User: How can a nanobody grip a largely helical surface where oily side chains lie beside charged ones, given that burying the first is favorable and stripping water from the second is costly? The target is a phage protein from Brachybacterium.

Target sequence: MSKKNNRKRYRLEEVRPAYEEAVGTEGGTVEFEGKNEKVYTFPHPLFMNDEQQEAMDDASSKYEICEVLLGDQYEEFVADGNSLDDLGMLFGVISRESQEKAQKVRLTRH

Starting nanobody: QVQLVESGGGLVQPGGSLRLSCAASRSINSLYRVGWYRQAPGKERESVASHLGPINIRYADSVKGRFTISRDNAKNTVYLQMNSLKPEDTAVYYCTTLDFVKFEKSWGQGTQVTVSS

Reply: It must match both shape and polarity. Every structure and outcome here is computed, and none is measured. Numbering is sequential along each chain, not an antibody scheme. Each round makes substitutions in the binder and compares the result with the reference, the best design so far.

User: Binder R58, in CDR2, lies against target Q53 and E54 and forms a salt bridge with D57. Would R58G be expected to raise or lower binding?

Reply: Lower it, most likely. No reliable pose emerges. Glycine probably leaves this acidic patch without a needed charge partner.

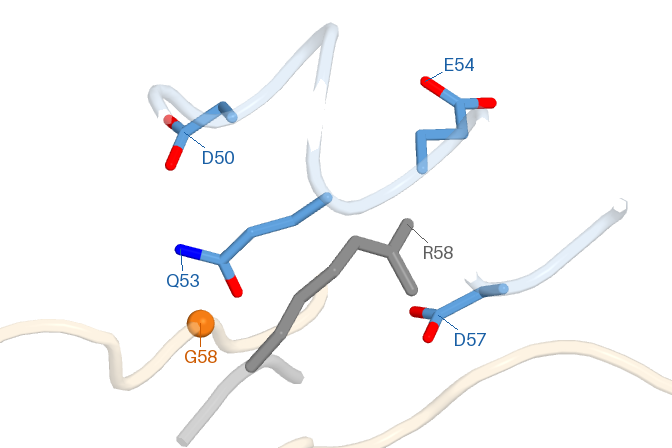
R58G near target D50, Q53, E54 and D57, with the old side chain gray, the new one orange and target residues blue. Here and below, any dashes link polar atoms that lie close in one sampled model; the text follows the consensus of the predictions, so the two can differ.

User: K105, in CDR3, hydrogen-bonds to the backbone of target D57 and A59. Briefly: K105L and predicted binding?

Reply: Impairs it. The pose becomes uncertain, plausibly because leucine cannot donate hydrogen bonds to those carbonyls.

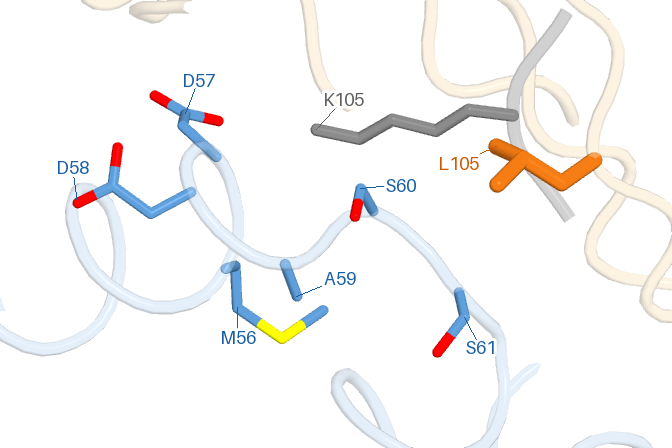
K105L near target D57 and A59.

User: Next is L31F+L52Y+R58S+F103M. L31 contacts target G92 and R96, L52 grazes S95 and Q99, R58 pairs with D57, and F103 rests against K62, I65, C66 and G88. Is the predicted effect on affinity positive, negative or null?

Reply: Negative, with no dependable pose. Losing R58 again is suspect, but the substitutions cannot be separated.

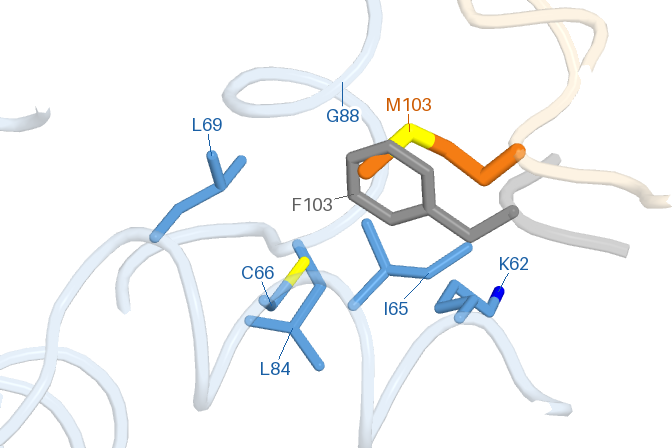
F103M near target K62, I65, C66 and G88.

User: F100, in CDR3, touches target M56 and F91. Should F100I raise or lower binding?

Reply: Raise it greatly, the model predicts, so this becomes the reference. Isoleucine keeps target F91, while binder L98 gains M56 and binder F103 gains L69 and F91. Removing the rigid ring may let the loop settle into this hydrophobic patch.

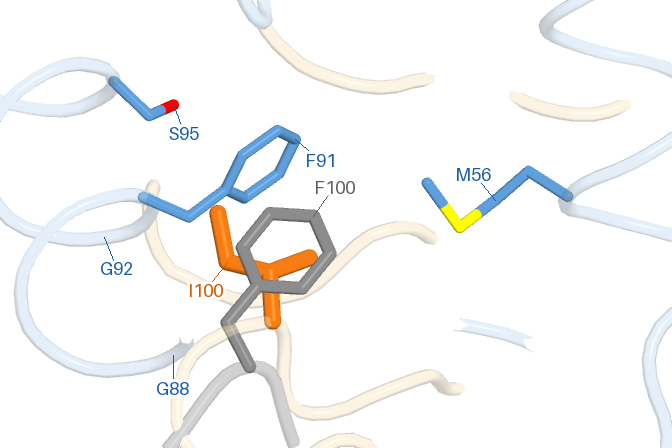
F100I near target M56 and F91.

User: Y32, in CDR1, has no consistent target contact. Y32N and predicted binding?

Reply: Impairs it. Asparagine makes no stable contact either, so the contacts leave this unexplained.

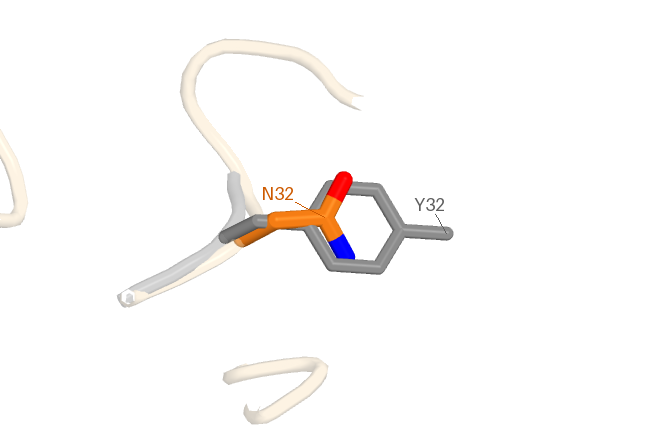
Y32N, with no target residue close enough to draw.

User: V101, in CDR3, leans on target M89. What is the expected effect of V101A on affinity?

Reply: Negative. Alanine only brushes target G88 and M89, and is probably too short to cover the methionine.

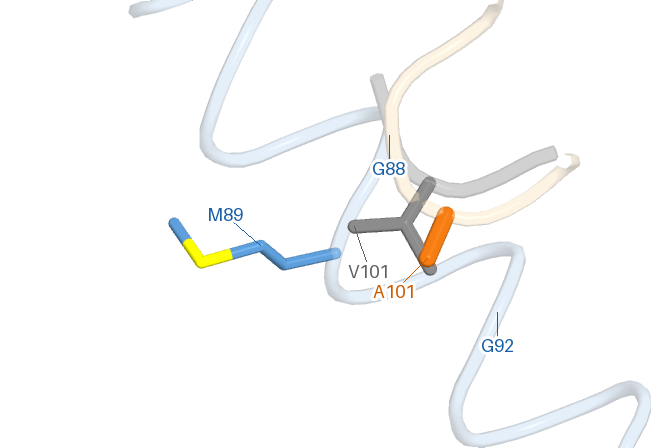
V101A near target G88, M89 and G92.

User: G53, in CDR2, just reaches target Q99. Would G53L raise or lower predicted binding?

Reply: Lower it, most likely. The L53 backbone and binder S30 make hydrogen bonds to target Q99, but binder L98 loses M56. A gain at the edge may cost packing in the center.

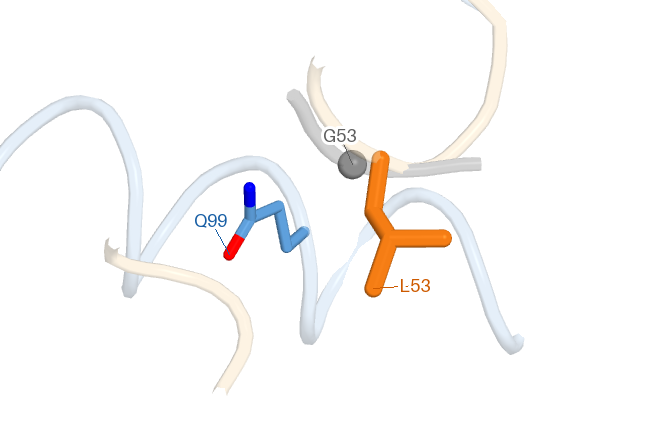
G53L near target Q99.

User: Consider S30N+L31K+I57T+I100V. The S30 backbone bonds to target Q99, L31 meets G92 and R96, I57 skims Q53, and I100 touches F91. What happens to predicted binding?

Reply: It is greatly impaired. N30 keeps and adds to the target Q99 contact, and T57 and V100 keep their partners, but K31 disengages and binder L98 loses M56. Lysine may be repelled by target R96, though nothing isolates that.

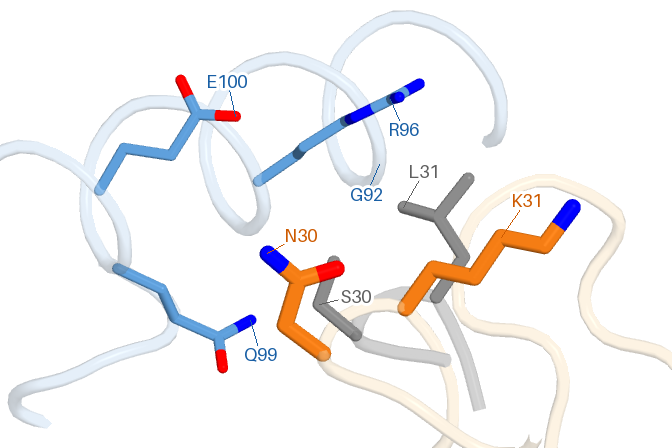
S30N+L31K near target G92, R96 and Q99.

User: In S30E+S50H+N56F+V101Q, S30 starts bonded to target Q99, S50 to D57, and N56 to the P45 backbone, with V101 against M89. Is the predicted effect positive, negative or null?

Reply: Strongly negative. Those hydrogen bonds disappear, Q101 moves to target G92, and the pose shifts. Binder Y32 gains target P45 and Q53, which apparently cannot compensate. No single substitution can be blamed.

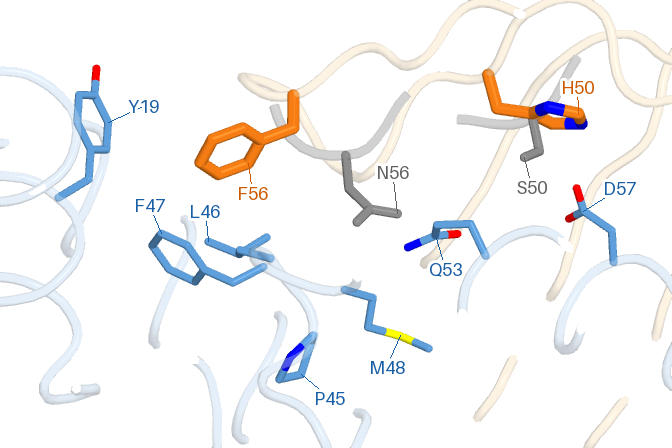
N56F+S50H near target P45, L46, Q53 and D57.

User: I100 sits against target F91. Would I100V alone be expected to raise or lower binding?

Reply: Lower it, most likely. Valine still touches target F91, but binder L98 loses M56. Since isoleucine also outdoes phenylalanine, the site seems to want an aliphatic chain of sufficient length.

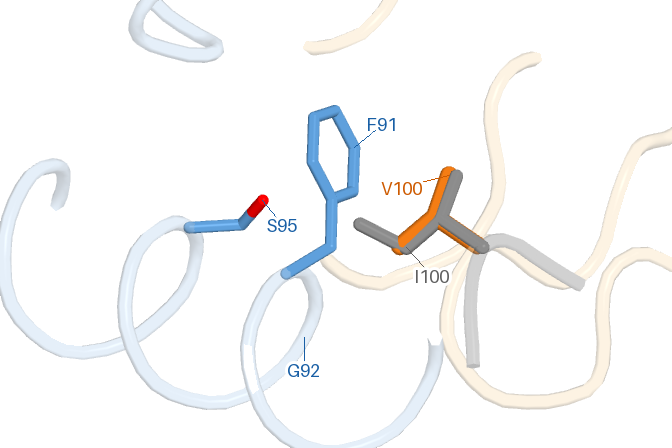
I100V near target F91, G92 and S95.

User: L52, in CDR2, lightly touches target P45, L46, S95 and Q99. L52V and predicted binding?

Reply: Improves it, giving a new reference. Valine nestles against target L46 and its backbone bonds to Q99. Binder Y32 gains P45 and F91, and binder R33 bonds to the Q53 backbone, although binder S30 and L31 lose their contacts. The shorter side chain may let the loops reseat.

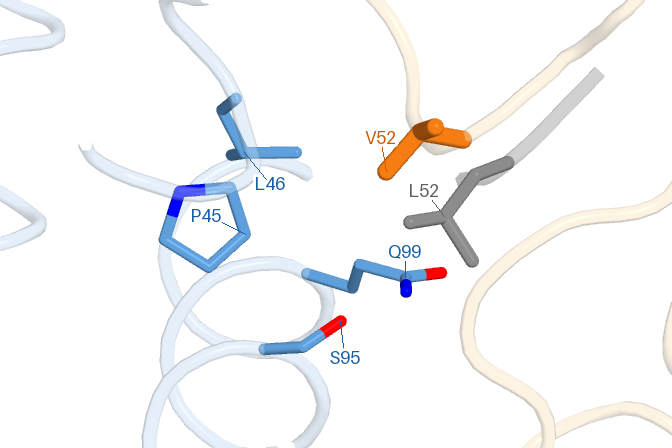
L52V near target P45, L46, S95 and Q99.

User: S50, in CDR2, hydrogen-bonds to target D57. How is S50Y expected to affect affinity?

Reply: Very negatively. Tyrosine only grazes target Q53 and D57, and binder R33 loses its packing against Q53 and M56, despite new hydrogen bonds elsewhere. The ring probably crowds a polar cluster that serine fits.

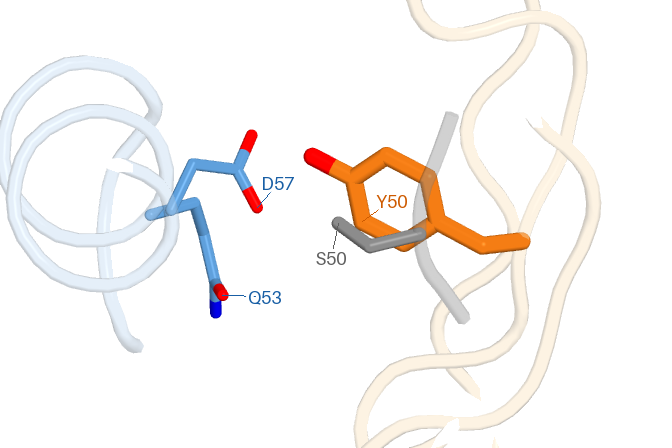
S50Y near target Q53 and D57.

User: Now Y32Q+R58V+L98A+I100T. Y32 contacts target P45, M56 and F91, R58 pairs with E54 and D57, L98 meets M56 and I65, and I100 meets F91. Should binding rise or fall?

Reply: Fall sharply, by prediction, with no trustworthy pose. Salt bridges and hydrophobic bulk go together, so their shares are unknown.

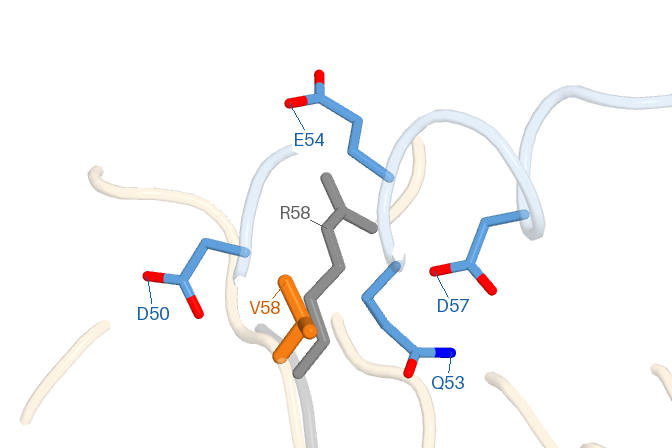
R58V near target D50, Q53, E54 and D57.

User: Take G53L+I100M+F103Y+K105R. G53 skims target L46 and Q99, I100 touches F91, F103 lies against K62, I65, C66, L84 and G88, and K105 bonds to the D57 and A59 backbone. What of predicted binding?

Reply: It improves, and all these substitutions enter the reference. L53 contacts target S95, R96 and Q99, while M100 reaches I65 and G88 as well as F91. Y103 keeps the ring's contacts and adds hydrogen bonds to the target backbone at L84 and G88, and R105 bonds to that of M56. Credit is shared. G53L alone hurt an earlier reference, so it either depends on context or is carried by the others.

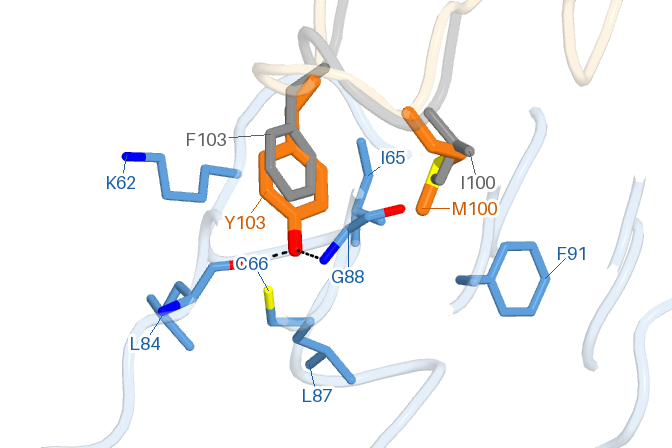
F103Y+I100M near target I65, L84, G88 and F91.

User: What about Y32V+R33Y+N56M+Y103D? Y32 touches target M56 and F91, R33 bonds to Q53 and pairs with D57, N56 brushes L46 and Q53, and Y103 spans K62 to G88 as just described. Is the predicted effect positive, negative or null?

Reply: Strongly negative, and the binder cannot be placed reliably. Losing a salt bridge and putting a charge into a hydrophobic pocket are both plausible causes.

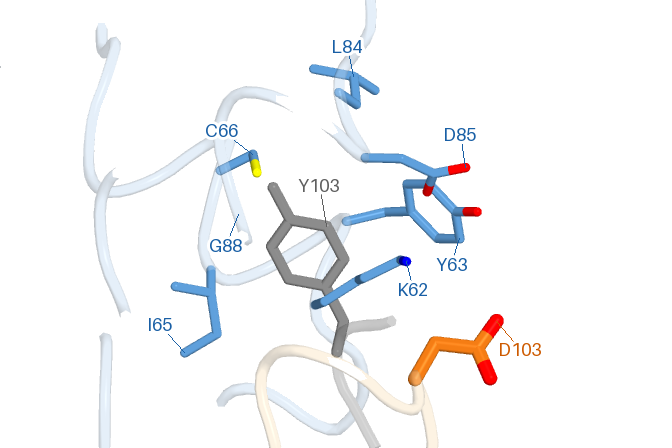
Y103D near target K62, I65, C66 and L84.

User: For S30G+Y32N+M100V+Y103L, S30 starts against target R96, Y32 against M56 and F91, M100 against I65, G88 and F91, and Y103 bonded to L84 and G88. Would binding be expected to rise or fall?

Reply: Fall steeply, most likely. G30 and N32 make only glancing contact, V100 retains just target F91, and L103 lacks the hydrogen bonds. Each side chain shrinks, so the losses may add up.

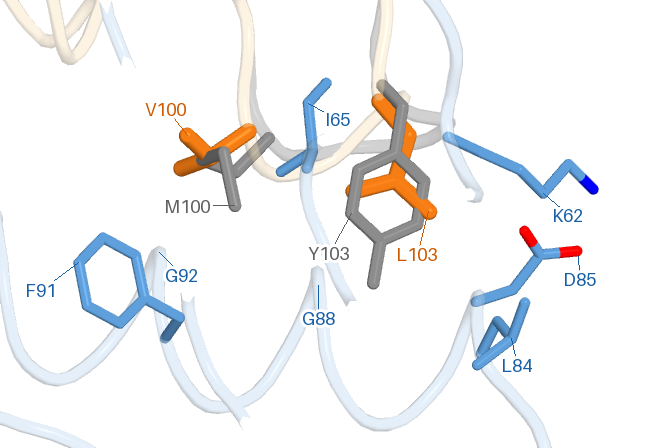
Y103L+M100V near target I65, L84, G88 and F91.

User: Y103 fills its pocket and bonds to the backbone of target L84 and G88. Y103L alone and predicted binding?

Reply: Impairs it. Leucine touches the same target residues without the hydrogen bonds, and small gains elsewhere do not make up for it. The hydroxyl probably matters, though the ring may too.

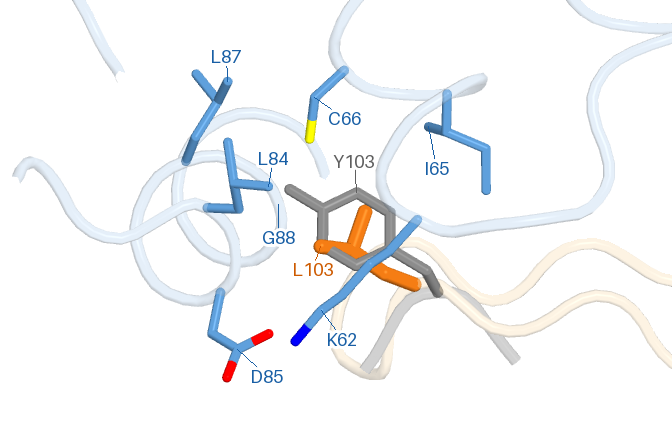
Y103L near target K62, I65, C66, L84 and G88.

User: Which design is best overall?

Reply: The one carrying L52V+G53L+F100M+F103Y+K105R. It is predicted to bind far better than the start, with a confidently modelled interface.

Final sequence: QVQLVESGGGLVQPGGSLRLSCAASRSINSLYRVGWYRQAPGKERESVASHVLPINIRYADSVKGRFTISRDNAKNTVYLQMNSLKPEDTAVYYCTTLDMVKYERSWGQGTQVTVSS

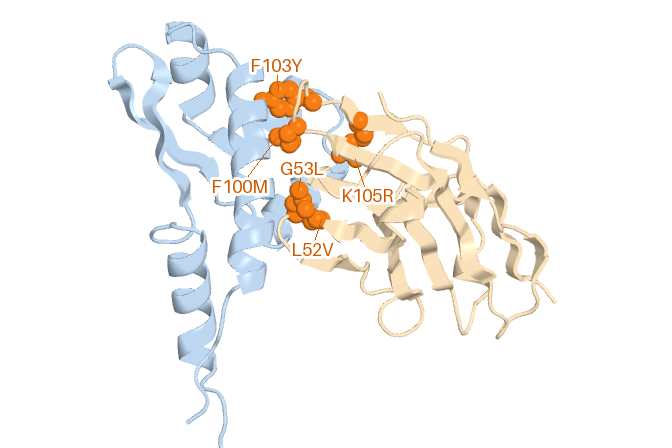
The final complex, with the target pale blue, the binder pale orange and side chains that differ from the start as orange spheres.

User: What does this target want from a binder?

Reply: The predictions favor hydrophobic packing flanked by polar anchors. Target M56, I65, G88 and F91 are covered by binder Y32, L98, a longer aliphatic residue at 100 (isoleucine or methionine) and an aromatic at 103, with tyrosine able to bond to the target backbone. Valine beats alanine at binder 101, and beats leucine at 52, beside target L46.

The acidic patch around target D50, E54 and D57 suits binder R33 and R58, with a small serine at 50 and a basic hydrogen-bond donor at 105 for the nearby backbone. The evidence for R33 and L98 comes only from contacts and combined substitutions.

The predictions disfavor removing those positive charges, adding bulk at binder 50, and trimming 32, 101 or 103. They also disfavor both valine and phenylalanine at 100, where fit seems to count for more than size alone.